# Reading a nanobody interface, one variant at a time

The surface this nanobody covers is a short loop and its neighbouring helices, on a helix-turn-helix motif from Pseudomonadota. It offers charged side chains, exposed backbone and some nonpolar area. All structures and binding effects here are computed, not measured.

Target: MCVLINEYENKHYPIEAPDPVEAIKFRMEQQGLTVKDLEPAIGKSNRVYEVLNRKRNLTLPMIRKLHTMFGIPLKSLVGGL

Starting nanobody: DVQLVESGGGVVQPGGSLRLSCVASGYAVSDLSMGWYRQAPGKEREKVAHIERSGGTNYADSAKGRFTISRDESKNTVYLQMNSLRPEDTAAYYCRAVSHPDFEAYWGQGTLVTVSS

The two are predicted to dock like this:
Amino acid sequence: MCVLINEYENKHYPIEAPDPVEAIKFRMEQQGLTVKDLEPAIGKSNRVYEVLNRKRNLTLPMIRKLHTMFGIPLKSLVGGL
Amino acid sequence: DVQLVESGGGVVQPGGSLRLSCVASGYAVSDLSMGWYRQAPGKEREKVAHIERSGGTNYADSAKGRFTISRDESKNTVYLQMNSLRPEDTAAYYCRAVSHPDFEAYWGQGTLVTVSS
Repeated sequence: MCVLINEYENKHYPIEAPDPVEAIKFRMEQQGLTVKDLEPAIGKSNRVYEVLNRKRNLTLPMIRKLHTMFGIPLKSLVGGL
Repeated sequence: DVQLVESGGGVVQPGGSLRLSCVASGYAVSDLSMGWYRQAPGKEREKVAHIERSGGTNYADSAKGRFTISRDESKNTVYLQMNSLRPEDTAAYYCRAVSHPDFEAYWGQGTLVTVSS
């Protein structure tokens, strides 16, 4: 029993650092940010939703603004490039 | 839509305490990240306190150590306990909610807090 449980846990290694979208959502949760708050960094709300739904990739300008405006670590944002 | 109704404002002497309440409807407070903002006459609206869906909290520097945000899921209500009130805390206080997963903001009507000697 213990051996089987141990092998199960080994197969469920923690996922590496959150992808950029999860990092953005986490910061939004911490600071109470909305889609509208992200517009200066990403674009109109339509584009923000596309980024959050992983239908649009982050660009370097977006990454720079997300980092400077909201303090999201660059390491987290560039992990999806 | 989320509807938010604040109460608990009033007039209090410096050093006094007040507890603000914000009753939510249309969403369970466990599905909202919520916060309190304030706006004094002639000033911009500023964040005072925020509570994440997980229960994590953060505060503006002006509120740390004096104000406590909390949530009661059974009453679908978020509170702001304000202690050691100062005249500069005089403002309209607004409840704000952010719904998930759409990240839309909703505001209450505000409740007035006056701290005067």

Numbering is sequential along each chain, not by antibody convention. Substitutions are always in the binder, and each variant is compared with the baseline, the best design so far.

## 1. Positions 50 and 52

Q: In CDR2, His50 hydrogen-bonds to the target's Glu29 and Gly32 backbone and rests on Gln31, while Glu52 lies against Glu29 and Gln30. Does changing histidine 50 to tyrosine and glutamate 52 to arginine compromise predicted recognition?

A: Yes, severely, and no reliable pose emerges. Two larger side chains may crowd the loop, though their effects cannot be separated.

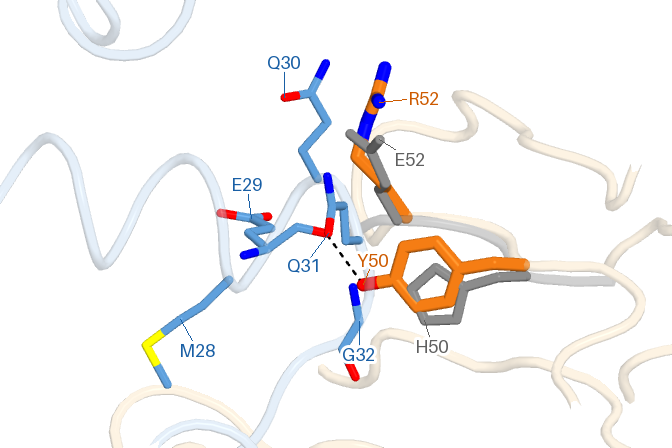
Histidine 50 to tyrosine and glutamate 52 to arginine, with old side chains gray, new ones orange and target Met28 to Gly32 blue. Here and below, any dashes link polar atoms that lie close in one sampled model; the discussion ignores those that don't recur across predictions.

## 2. Positions 53 and 54

Q: Arg53 holds target Glu29 through packing, a salt bridge and a backbone hydrogen bond; Ser54 only grazes it. Following arginine 53 to lysine and serine 54 to glycine, how does predicted binding compare with the baseline?

A: It is worse, and the placement becomes uncertain. Lysine may not reproduce arginine's geometry, or glycine may loosen CDR2.

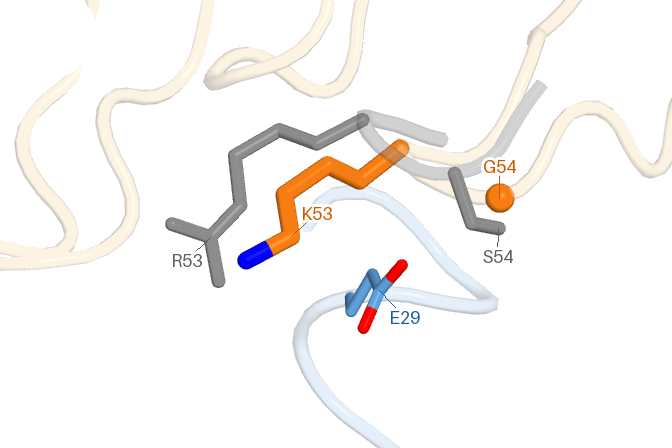
Arginine 53 to lysine and serine 54 to glycine, beside target Glu29.

## 3. Position 96

Q: In CDR3, Arg96 hydrogen-bonds to the target's Gly32 backbone and pairs with Asp37. Could arginine 96 to threonine cost some predicted grip?

A: Yes, a great deal, leaving no dependable pose. Short, neutral threonine probably cannot replace either interaction.

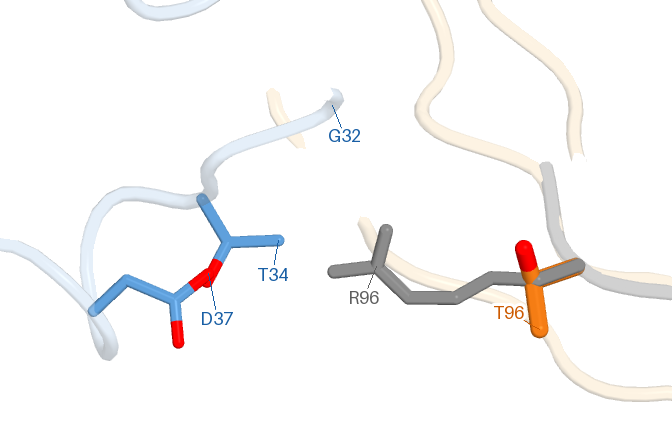
Arginine 96 to threonine, overlaid on the earlier pose near target Gly32, Thr34 and Asp37.

## 4. Positions 50 and 53

Q: His50 bonds to the target's backbone, and Arg53 pairs with Glu29. If I introduce histidine 50 to serine and arginine 53 to asparagine, does predicted binding go down?

A: Yes, it drops sharply, with no convincing complex. Both side chains shorten and a positive charge disappears, so either substitution could be responsible.

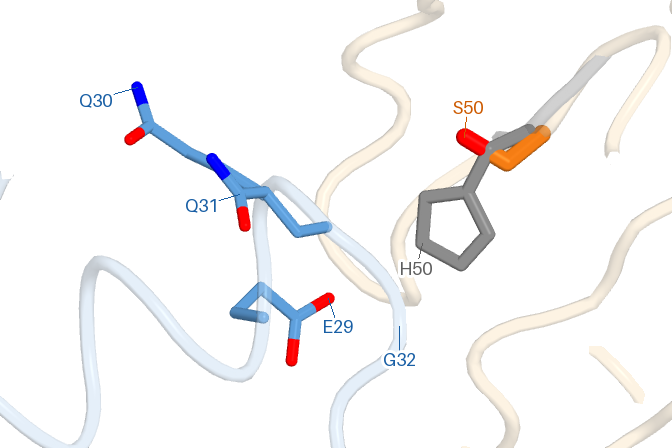
Histidine 50 to serine, overlaid on the earlier pose by target Glu29 to Gly32.

## 5. Position 105

Q: Ala105 in CDR3 just brushes target Thr34. Which direction does predicted binding move with alanine 105 to aspartate?

A: Steeply downward, and the pose is unresolved. So faint a contact does not explain this; perhaps the added charge disturbs CDR3.

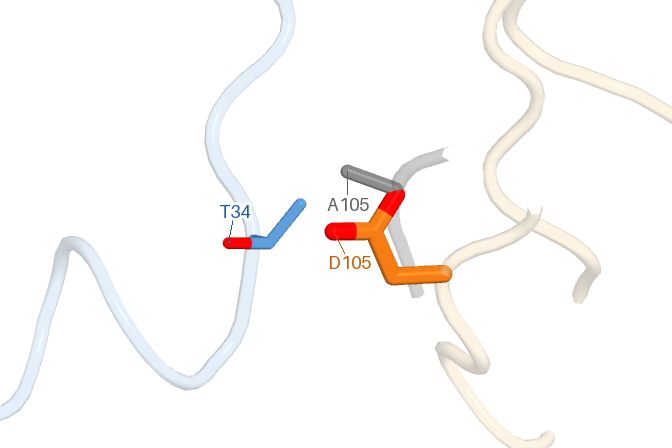
Alanine 105 to aspartate, next to target Thr34.

## 6. Position 103

Q: Phe103 in CDR3 sits against target Lys25, Met28 and Thr34, and its backbone bonds to that of Val35. Does phenylalanine 103 to lysine compromise modelled recognition?

A: Yes, badly, and the binder cannot be placed reliably. Lysine lacks the broad ring and probably brings an unwelcome charge near Lys25.

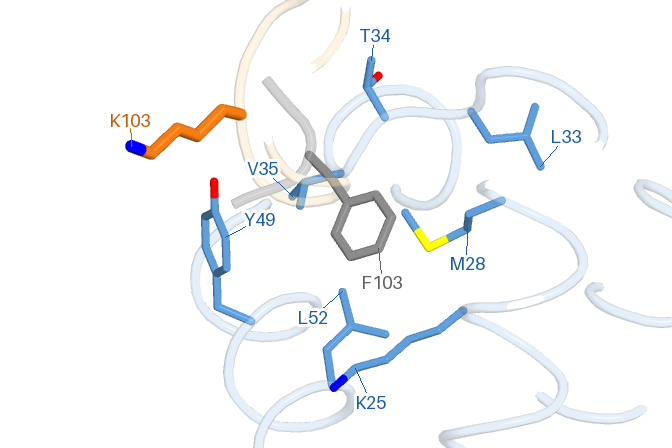
Phenylalanine 103 to lysine, overlaid on the earlier pose among target Lys25, Met28, Thr34 and Val35.

## 7. Positions 33 and 103

Q: Ser33 in CDR1 skims target Glu29, while Phe103 covers the Met28 patch. Following serine 33 to leucine and phenylalanine 103 to arginine, how does predicted binding compare?

A: It is far worse than the baseline, without a trustworthy pose. Another positive charge replacing the ring is a plausible cause, but leucine may contribute.

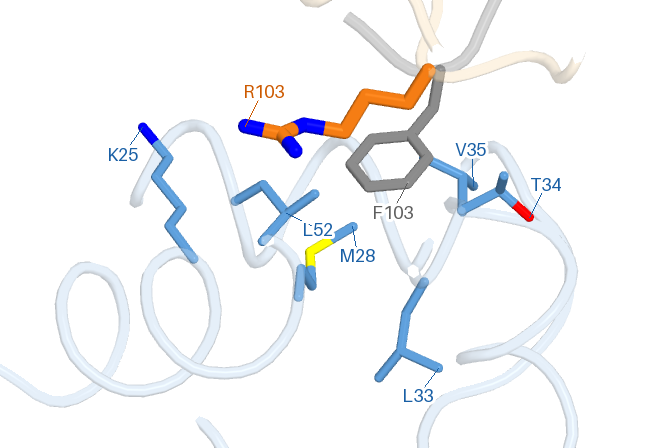
Phenylalanine 103 to arginine, near target Lys25, Met28, Thr34 and Val35.

## 8. Position 53

Q: Arg53 uses both side chain and backbone to engage target Glu29. Could arginine 53 to proline loosen the predicted grip?

A: Yes, greatly, and no clear pose remains. Proline has neither a charge nor a backbone NH, and may also distort CDR2.

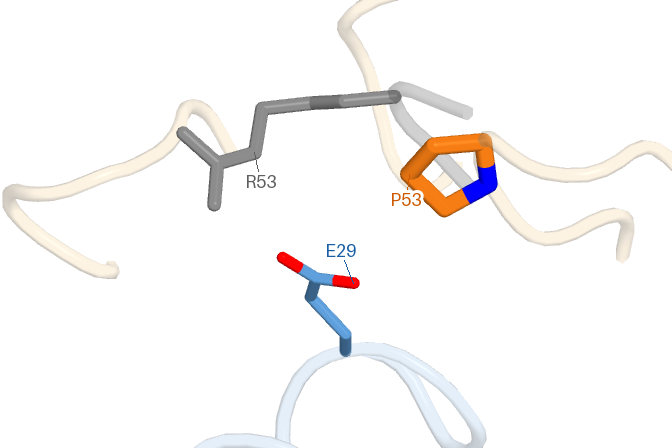
Arginine 53 to proline, facing target Glu29.

## 9. Positions 53 and 58

Q: Arg53 pairs with target Glu29, and Asn58, also in CDR2, hydrogen-bonds to the Gln30 backbone. If I introduce arginine 53 to serine and asparagine 58 to glycine, does computed binding fall?

A: Yes, a long way, leaving the arrangement in doubt. Both side-chain interactions presumably vanish, though their shares of the loss are unknown.

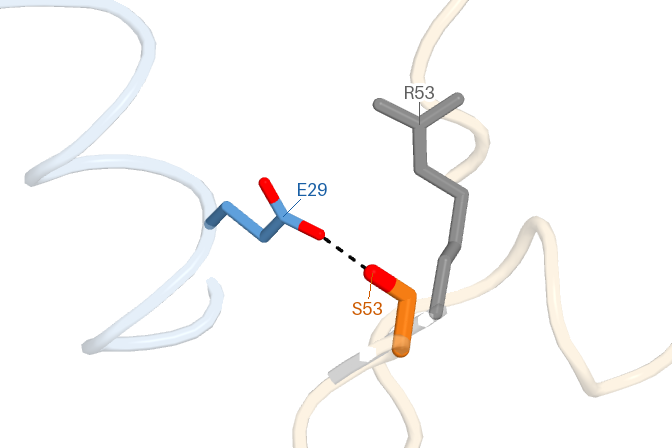
Arginine 53 to serine, near target Glu29.

## 10. Position 33

Q: Ser33 makes only glancing contact with target Glu29. Which way does predicted binding move with serine 33 to glycine?

A: Upward, making this the new baseline. Gly33 has no persistent target contact, Arg53 loses its packing and backbone bond with Glu29, and Asn58 releases Gln30. These contacts do not explain the gain; extra room or flexibility might.

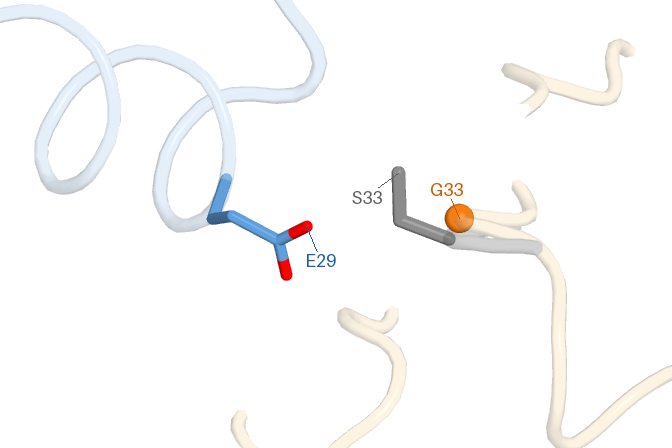
Serine 33 to glycine, beside target Glu29.

## 11. Position 52

Q: In the Gly33 baseline, Glu52 lies against target Glu29 and Gln30, putting two negative charges close together. Does glutamate 52 to tyrosine compromise predicted recognition?

A: Yes, recognition suffers. Tyr52 touches the same residues, and Arg53 regains its packing on Glu29. Removing the repulsion seems insufficient, perhaps because the ring fits awkwardly.

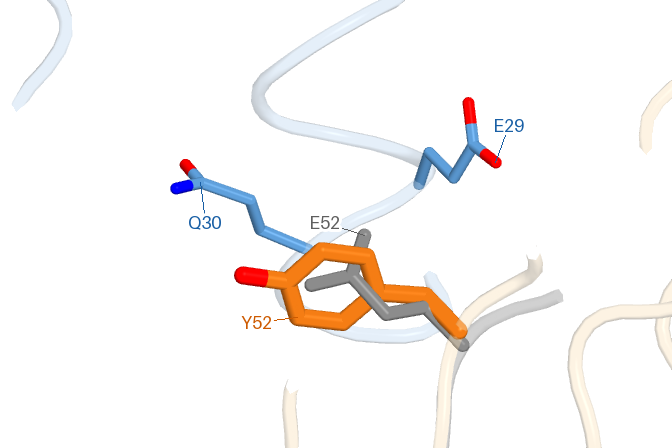
Glutamate 52 to tyrosine, against target Glu29 and Gln30.

## 12. Position 52

Q: Glu52 still sits by target Gln30 and the like-charged Glu29. Following glutamate 52 to arginine, how does modelled binding compare with the baseline?

A: It is worse. Arg52 packs against both residues but forms no salt bridge, and His50 loses its bonds to the target's backbone. Arginine may be too long here.

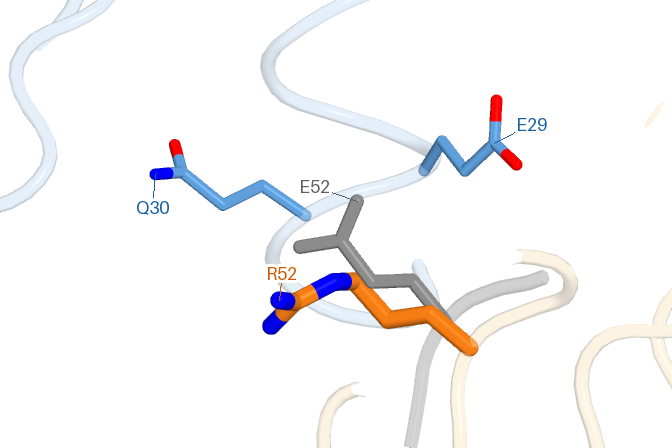
Glutamate 52 to arginine, alongside target Glu29 and Gln30.

## 13. Positions 52 and 102

Q: Glu52 contacts target Glu29 and Gln30, while Asp102 in CDR3 now only grazes Val35 and Tyr49. Could glutamate 52 to isoleucine with aspartate 102 to arginine cost some predicted grip?

A: No, the grip tightens, and both substitutions join Gly33 in the baseline. Ile52 keeps the packing without the repulsion, while Arg102 lies on Tyr49 and hydrogen-bonds to it through its own backbone. The Arg53 backbone and Asn58 regain their bonds, although His50 loses its contacts. Compact isoleucine may fit better, but neither substitution can be credited alone.

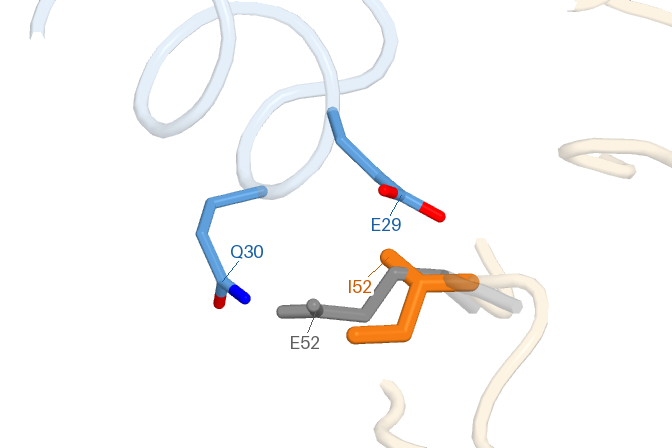
Glutamate 52 to isoleucine, by target Glu29 and Gln30.

## 14. Positions 96 and 103

Q: Arg96 engages target Gly32 and Asp37, and Phe103 contacts Lys25, Met28, Thr34 and Val35. If I introduce arginine 96 to alanine and phenylalanine 103 to asparagine, does predicted binding go down?

A: Yes, drastically, with no credible pose. Losing the charge and the ring together probably leaves CDR3 with little hold.

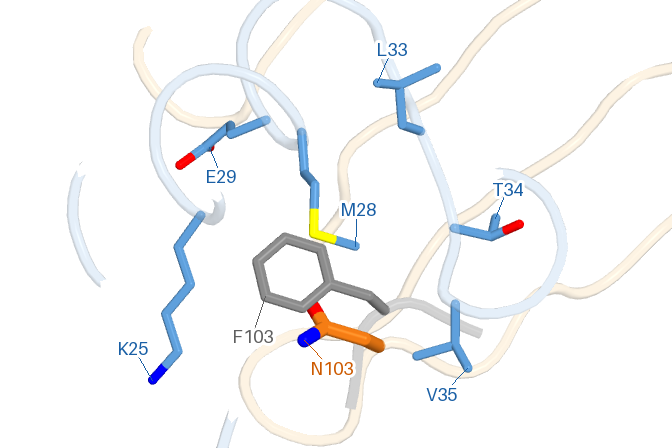
Phenylalanine 103 to asparagine, overlaid on the earlier pose near target Lys25, Met28 and Thr34.

## 15. Position 103

Q: Phe103 packs against target Lys25, Met28 and Thr34 and shares a backbone bond with Val35. Which direction does predicted binding move with phenylalanine 103 to tryptophan?

A: Upward, so Trp103 enters the baseline. It keeps those contacts and extends its packing to Glu29 and Val35, while the binder's His100 stops packing on Glu29. The larger ring probably covers this patch more fully.

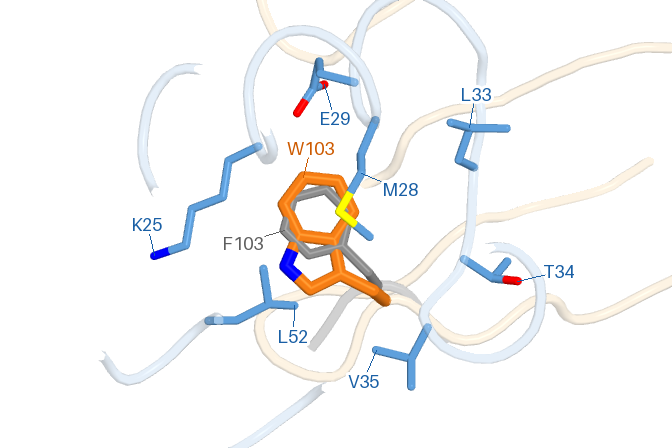
Phenylalanine 103 to tryptophan, among target Lys25, Met28, Glu29, Thr34 and Val35.

## 16. Position 98

Q: Val98 in CDR3 rests on target Gly32 and Thr34. Does valine 98 to threonine compromise predicted recognition?

A: Yes, it weakens. Thr98 only skims Gly32, Leu33 and Thr34. The two side chains are similar in shape, so this spot likely prefers a methyl to a hydroxyl.

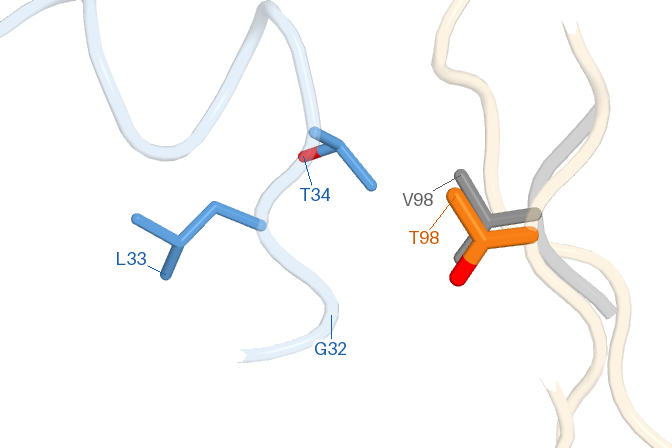
Valine 98 to threonine, over target Gly32, Leu33 and Thr34.

## What this target wants

The best design is variant 15, carrying Gly33, Ile52, Arg102 and Trp103. It has a confidently modelled interface and is predicted to bind far better than the starting nanobody.

Final nanobody: DVQLVESGGGVVQPGGSLRLSCVASGYAVSDLGMGWYRQAPGKEREKVAHIIRSGGTNYADSAKGRFTISRDESKNTVYLQMNSLRPEDTAAYYCRAVSHPRWEAYWGQGTLVTVSS

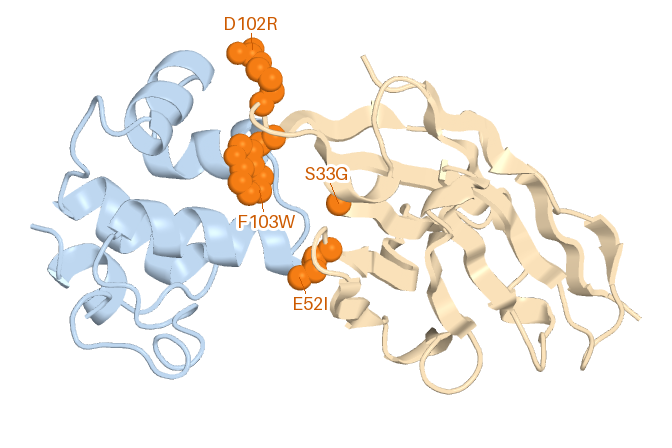
The final complex, with the target pale blue, the binder pale orange and substituted side chains as orange spheres.

The predictions favor a large aromatic at binder position 103, covering target Met28 and its neighbours, and a small nonpolar residue at 98 against Gly32 and Thr34. They favor keeping Arg53 paired with target Glu29, Arg96 bonded to the Gly32 backbone, and glycine at 33. Ile52 against Glu29 and Gln30 and Arg102 on Tyr49 are supported only as a pair. Framework Lys47 also bonds to the target's Gln31 backbone, but is untested.

The predictions argue against charged or small polar residues at 103, replacing Arg53 or Arg96, tyrosine or arginine at 52, threonine at 98 and aspartate at 105.